A tyrosine projects from a helix of this Bacteroidota ferritin, near a leucine and an isoleucine on the neighboring helix, with charged side chains around them. Our binder is a 66-residue miniprotein set against this patch. Every structure and outcome here comes from computational prediction, and none from an assay.

Target sequence: MLSKKLEAALNAQIEMETKAVFTYLQFASWCNAHKLEGCAKFFYRQADEEFVHMKKFFTYINDIGGVAISPAVSKPGLKIKSIRHIIEAALANEIKVTKAIHELSELANKEKDYATYNFLQYFVDEQLEEEVQFQTILDKIELIGMEGMGLYYIDKEFKTLAVAAETAPPNQM

Starting binder: MSLRALLERMIANAAKRPPSRKRDLILAKLRELRDRGAPEAELGRAIEIVVSQGPPDLPGDEINWN

This is the structural model for those sequences.
Amino acid sequence: MLSKKLEAALNAQIEMETKAVFTYLQFASWCNAHKLEGCAKFFYRQADEEFVHMKKFFTYINDIGGVAISPAVSKPGLKIKSIRHIIEAALANEIKVTKAIHELSELANKEKDYATYNFLQYFVDEQLEEEVQFQTILDKIELIGMEGMGLYYIDKEFKTLAVAAETAPPNQM
Amino acid sequence: MSLRALLERMIANAAKRPPSRKRDLILAKLRELRDRGAPEAELGRAIEIVVSQGPPDLPGDEINWN
């Protein structure tokens, strides 16, 4: 049912999603250390969402007759200079994930594996939302700046974004 | 830094953006607040609204100031 080529590519995707979990946890840690509590809350939530994505791939591979494999994960190497730098890095990360999801979708389509193709369309939609989210945050930073009182209002907005996500339907219910 | 200094920075940042209806609405509101010396509570509320609704990629080309 699941081809060896697709199984390997789906397992490679587990690694990408897992790296995102720990990247966003590192961003949350930096934000907390810099007294940006709203930003920290937002990135803890982002890490939770990436963990849900990783588990969806993991369970799918096992459900369709493959063997999901836990990846080795290296520590994040990014040196963080500012919240703007974090958001730029997050957007770049999401663009890489989008490209990988599109490549997986093309492979599933070429193999006429429509079950896997349909499974991947959830992530195609999710990635569009993730990219828009981070681009919108960059635009907010451009309007208000990141110094003094501007940083206060940016952090407050991040808290609002994190709270809004908490009131949405649970991802794992 | 004061809320009035932040207001001036936001006016400058908005003025640098490509022309759009939303940009013009932001500039008109912030300049009006600056020019009449609006109270700080009013400035803070307007700043929050600009942060929330101001980006050009967000839906609509209007801003709900209240």
């Amino acid at each position: 049912m699941l081809s060896k080529k697709l199984e390997a590519a789906l397992n490679a995707q587990i690694e990408m999603e897992t790296k995102a979990v720990f990247t966003y946890l590192q961003f949350a840690s930096w934000c907390n250390a810099h007294k940006l509590e709203g930003c920290a809350k937002f990135f803890y939530r982002q890490a939770d969402e990436e963990f849900v994505h990783m588990k969806k791939f993991f369970t799918y591979i096992n459900d369709i007759g493959g063997v999901a494999i836990s990846p080795a994960v290296s520590k994040p190497g990014l040196k963080i200079k500012s919240i703007r730098h974090i958001i730029e890095a997050a957007l770049a990360n999401e663009i890489k994930v989008t490209k990988a999801i599109h490549e997986l979708s093309e492979l599933a389509n070429k193999e006429k594996d429509y079950a896997t193709y349909n499974f991947l369309q959830y992530f195609v939609d999710e990635q569009l939302e993730e990219e828009v989210q981070f681009q919108t945050i960059l635009d907010k930073i451009e309007l208000i700046g990141m110094e003094g009182m501007g940083l206060y209002y940016i952090d407050k907005e991040f808290k609002t974004l994190a709270v809004a996500a908490e009131t949405a339907p649970p991802n794992q219910m | 830094m004061s809320l009035r200094a932040l207001l001036e920075r936001m006016i400058a940042n908005a003025a640098k953006r490509p022309p759009s209806r939303k940009r013009d609405l932001i500039l008109a509101k912030l300049r009006e607040l600056r020019d009449r010396g609006a109270p700080e509570a009013e400035l803070g509320r307007a700043i929050e609204i600009v942060v929330s609704q101001g980006p050009p990629d967000l839906p609509g080309d209007e801003i709900n100031w209240n």

The binder meets the target through its first and third helices and adjoining loops. Each candidate is compared with the parent, the best design so far.

## R17N+S52Y

The binder's loop residue R17 rests on target L143, while S52, in helix 3, makes a backbone hydrogen bond to target K140. Should R17N+S52Y be considered a gain-of-binding variant? No, it is predicted to lose binding. No reliable pose emerges, so we cannot tell which substitution is responsible.

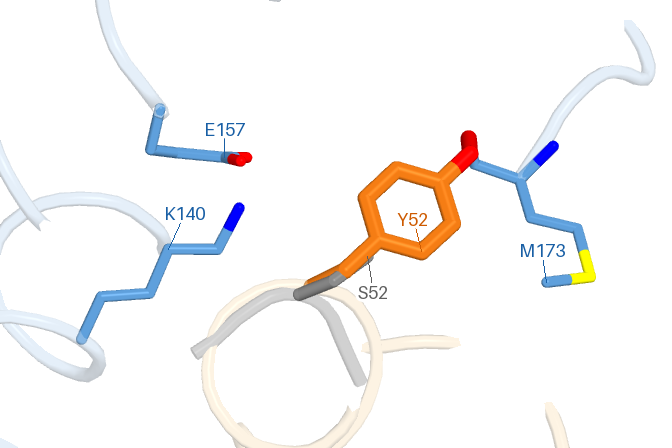
S52Y near target K140, E157 and M173, with the old side chain gray, the new one orange and target residues blue. Dashes in these pictures mark polar contacts in a single prediction; the text follows the consensus of the predictions, so the two can differ.

## R9N+R17K+V51Y

Binder R9 grazes target I144 and E147, and R17 lies on L143. V51 sits against K140, I144 and E157, with a backbone hydrogen bond to K140. If R9N+R17K+V51Y were built, would it beat the parent? Probably not; it is expected to fall far short. Its placement is uncertain. Tyrosine may be too large for the valine's niche, but that substitution is never tested alone.

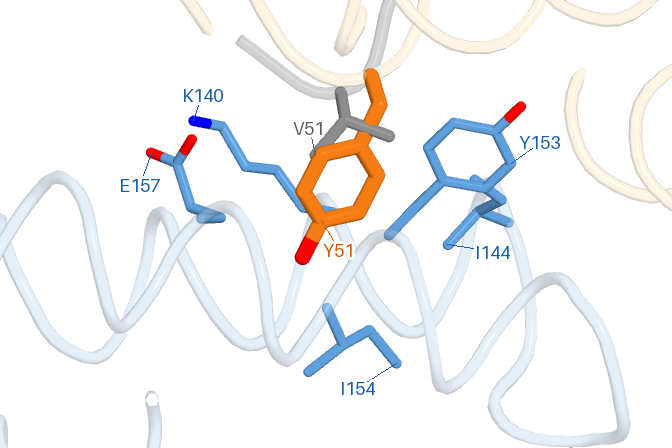
V51Y among target K140, I144, Y153, I154 and E157.

## G44F

G44, in binder helix 3, only brushes target Y153. In which direction does G44F push predicted binding? Downward. The new ring does lie against Y153, but binder E48 stops packing on Y153 and K156, and R17 leaves L143. The added bulk may displace a neighbor that was already serving well.

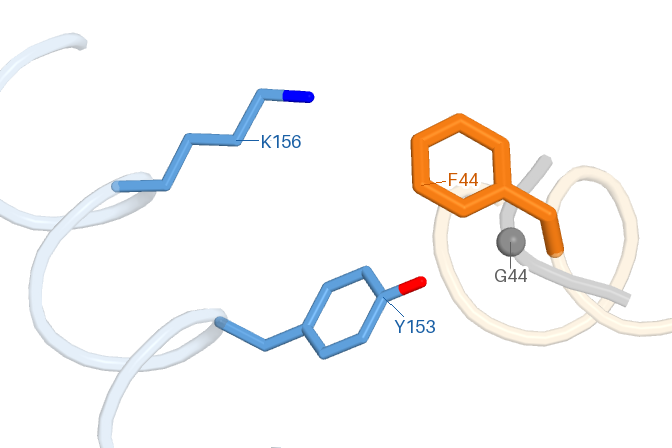
G44F beside target Y153 and K156.

## L58H

In the loop after helix 3, binder L58 leans on target T136. Does L58H strengthen binding? No, computed binding stays about the same. The more polar histidine holds no steady contact, suggesting that the leucine contributes little.

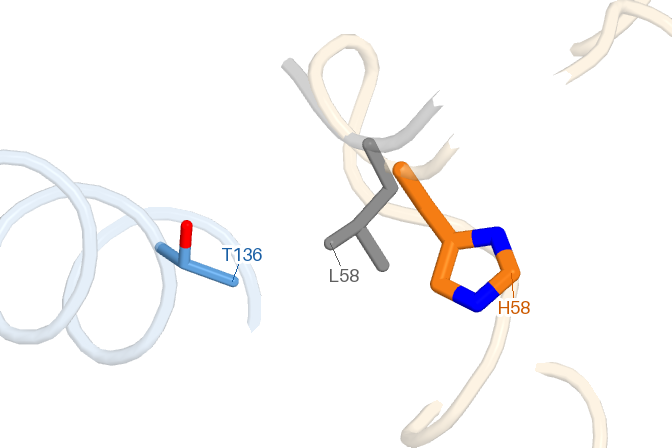
L58H near target T136.

## L58S

Now the same leucine on T136 gives way to a small polar residue. Does L58S count as a gain? No, the prediction is neutral. Serine just reaches target T136 and D139. Binder P56 picks up L143 while a few contacts fade elsewhere, and side-chain size again seems unimportant here.

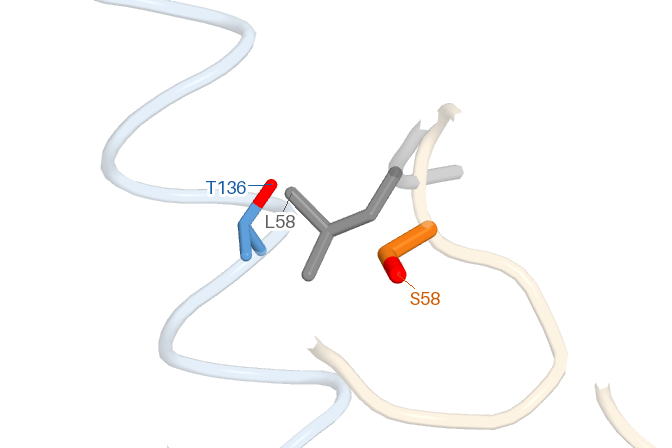
L58S near target T136.

## R17W

Binder R17 lies against the greasy side chain of target L143. Would R17W, once built, outperform the parent? Probably not; they are predicted to be even. Tryptophan keeps that contact and binder M10 also reaches L143, but the backbone hydrogen bonds to K140 disappear. Gains and losses may cancel.

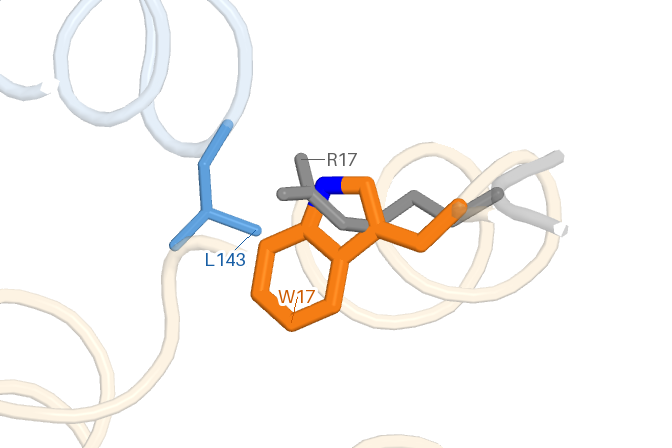
R17W beside target L143, with the old binder laid onto the new pose.

## L6G+G44N+D57S

L6, in binder helix 1, nestles among target I144, M149, G150 and Y153. G44 skims Y153, and loop residue D57 sits near the similarly charged D139. Which way does L6G+G44N+D57S move modelled binding? Sharply downward, with no trustworthy pose. Glycine removes a hydrophobic side chain and tends to loosen helices, making L6G a likely suspect, though the three effects cannot be separated.

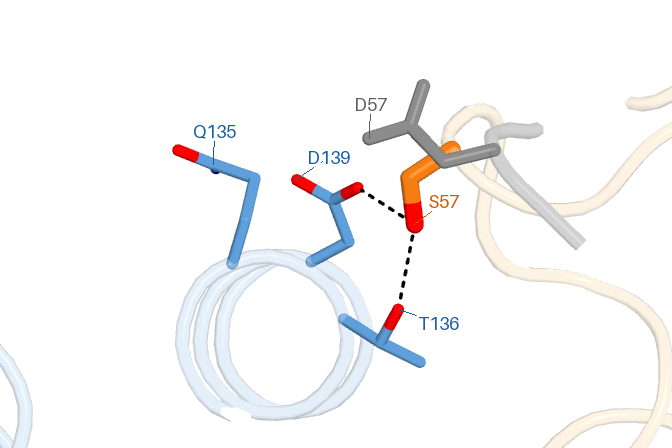
D57S near target Q135, T136 and D139.

## L6I

Here binder L6, with its contacts to I144, M149, G150 and Y153, changes only in branching. Does L6I strengthen the interaction? No, predicted binding gets weaker. Isoleucine keeps target I144 and M149 but misses G150 and Y153, and some loop contacts lapse. Since both residues are hydrophobic and equal in size, shape probably matters here.

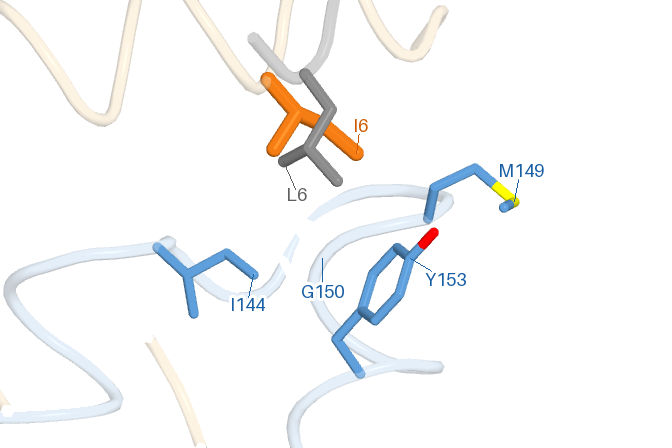
L6I among target I144, M149, G150 and Y153.

## L58F

We return to binder L58, resting on target T136. Should L58F be called a gain-of-binding variant? No, binding is computed to be neutral. Phenylalanine simply takes over the T136 contact. With histidine, serine and phenylalanine all tolerated, this position looks peripheral.

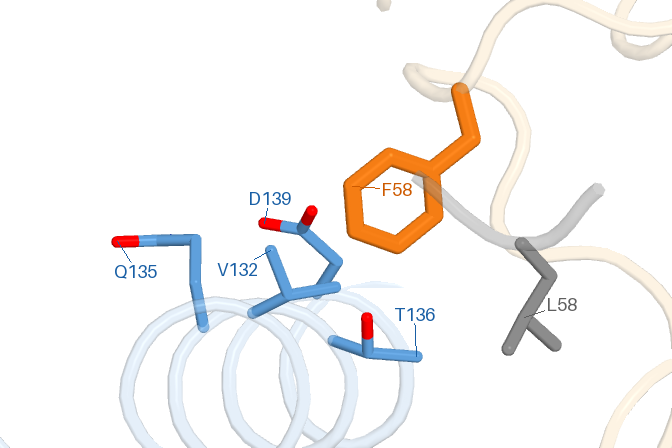
L58F near target V132, Q135, T136 and D139, with the old binder laid onto the new pose.

## R9Y

R9, in binder helix 1, makes only glancing contact with target I144 and E147. Assuming R9Y were made, would it beat the parent? Probably not; the prediction puts them level. Tyrosine settles on I144 and G145, while binder R17, S52 and P55 each give up a contact, perhaps offsetting it.

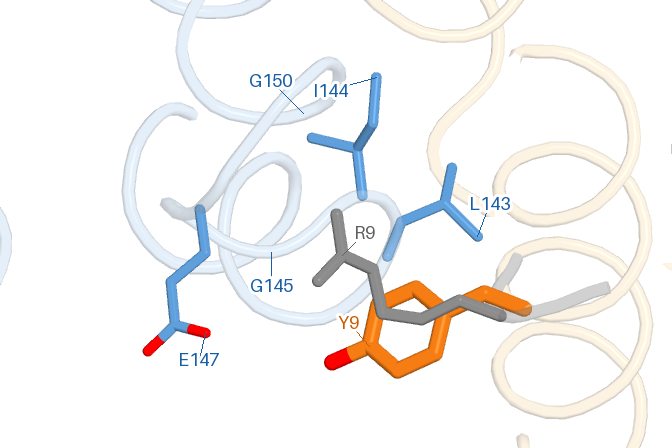
R9Y near target L143, I144, G145, E147 and G150.

## R17E+V50L

Binder R17 and the helix 3 residue V50 both press on target L143. Where does R17E+V50L send predicted binding? Downward. The glutamate lands near target E142, the leucine hardly reaches L143, and binder V51 trades I144 for Y153. Charge repulsion and poorer packing are both plausible causes.

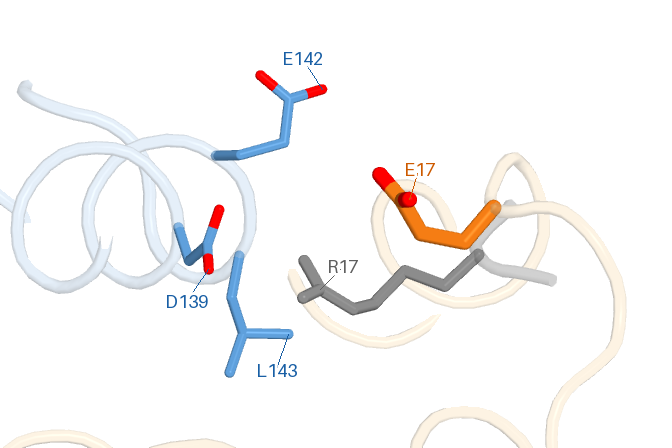
R17E near target D139, E142 and L143.

## P55F

Just beyond helix 3, binder P55 covers target T136, D139 and K140. Does P55F strengthen binding? Yes, predicted binding is much stronger, and this candidate becomes the parent. Phenylalanine keeps D139 and K140 and exchanges T136 for L143. Its broad ring probably buries the leucine and the lysine's hydrocarbon stem, outweighing lost contacts such as binder R17 on L143 and V51 on I144.

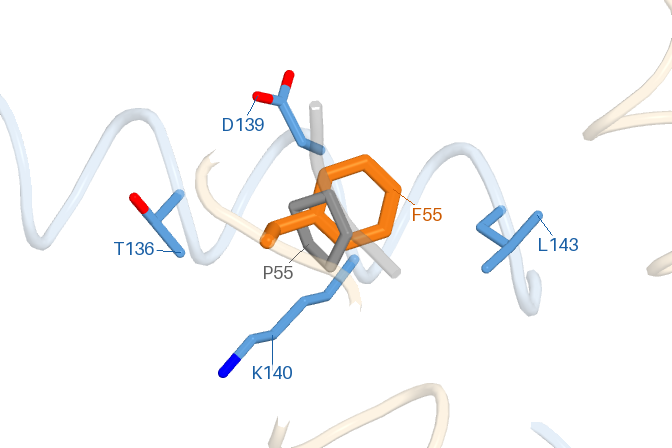
P55F against target T136, D139, K140 and L143.

## V50I+G54A

In this parent's helix 3, V50 only grazes target L143, and G54 has no steady partner. Is V50I+G54A a gain-of-binding variant? Yes, it is predicted to gain binding, and both substitutions are carried forward. Each new side chain merely brushes L143, so contacts explain little. Alanine may steady the helix end, but neither substitution can claim the credit alone.

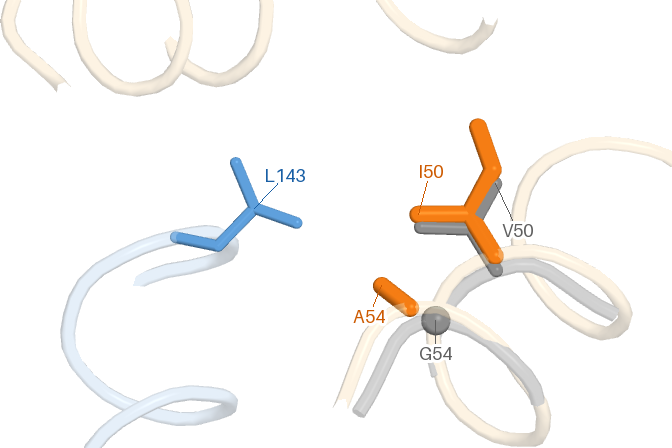
V50I+G54A beside target L143.

## R4D+M10V+S52R

In binder helix 1, R4 has no lasting target contact and M10 lies on I144. S52 now just skims K140 and E157. If built, would R4D+M10V+S52R beat the parent? Most likely yes, by the prediction, so it becomes the parent. D4 still has no partner, V10 spans target L143 and I144, and R52 forms a salt bridge with E157 while resting on T160. Binder V51 also regains I144. Fuller hydrophobic cover and the charge pair could both help, though neither is isolated.

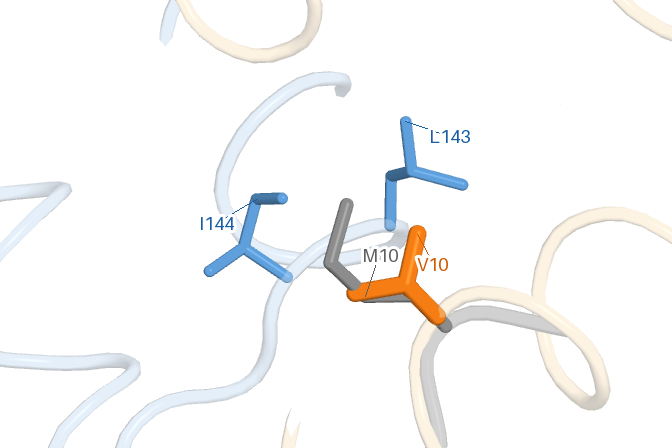
M10V against target L143 and I144.

## R9M

By now binder R9 lies along E147, in the target's loop, and forms a salt bridge with it. In which direction does R9M push computed binding? Steeply downward. Methionine touches E147 but cannot pair with its charge, and the pose shifts: despite some new contacts, binder L3 leaves Y153 and L6 leaves G150. The bridge probably helps position helix 1 in this parent, whereas the one that tolerated R9Y had no such bridge to lose.

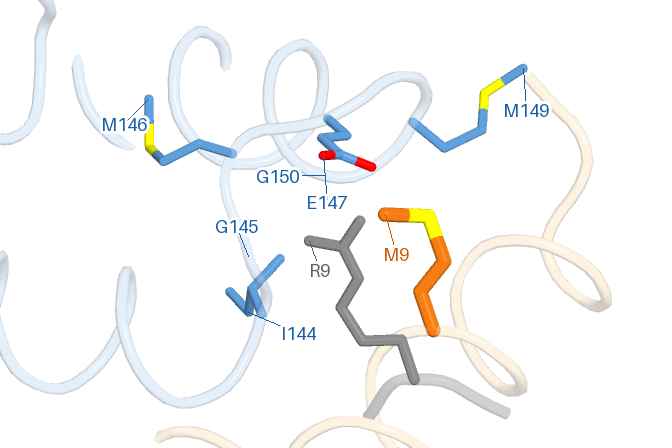
R9M near target I144, G145, M146, E147, M149 and G150.

## R9K

Take the same arginine, paired with target E147, and substitute lysine. Does R9K strengthen binding? No, predicted binding stays about the same, and the parent is retained. Lysine preserves the salt bridge, suggesting that positive charge matters more here than arginine's particular shape.

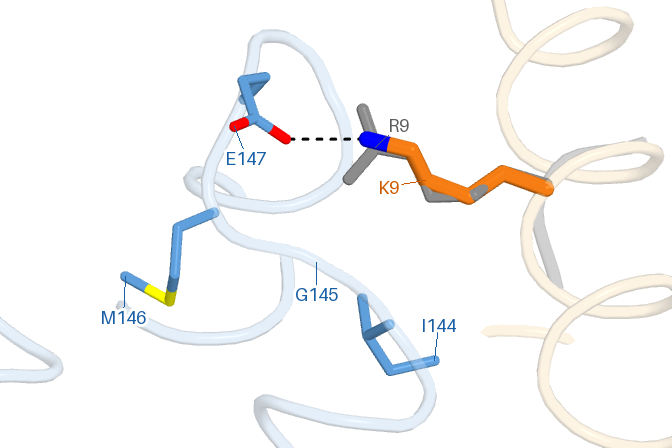
R9K near target I144, G145, M146 and E147.

## What does this target want?

The best design carries R4D+M10V+V50I+S52R+G54A+P55F. It has a confidently modelled interface and is predicted to bind far better than the start.

Final binder: MSLDALLERVIANAAKRPPSRKRDLILAKLRELRDRGAPEAELGRAIEIIVRQAFPDLPGDEINWN

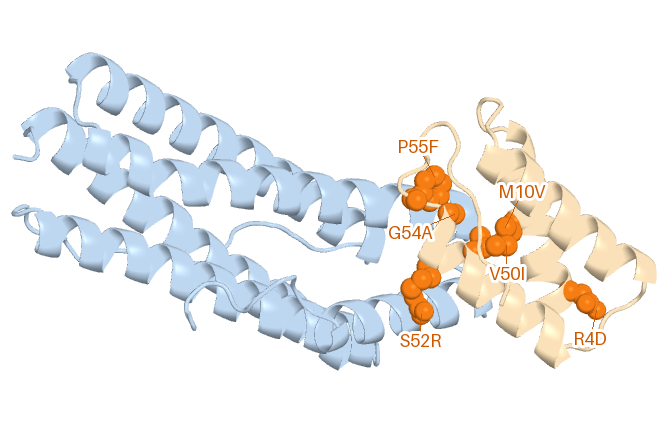
The final complex, with the target pale blue, the binder pale orange and side chains that differ from the start as orange spheres.

The predictions favor well-fitted hydrophobic cover for target L143, I144 and Y153. At binder position 55, that means an aromatic ring reaching L143, and at 6, a leucine spanning M149, G150 and Y153. Valines at 10 and 51 cover I144, while L3 and I47 lie on Y153. Hydrogen bonds run from binder N13 to the backbone of E142 and L143, and from the backbone of V51 to K140.

Around this core, they favor complementary charges: arginine or lysine at binder position 9 for target E147, with R52 facing E157 and E48 facing K156, although only position 9 is tested alone. Position 58 appears tolerant. They disfavor a bulky ring at 44, isoleucine at 6, removing the charge at 9 once its bridge has formed and, less certainly, an acidic residue at 17 beside target E142.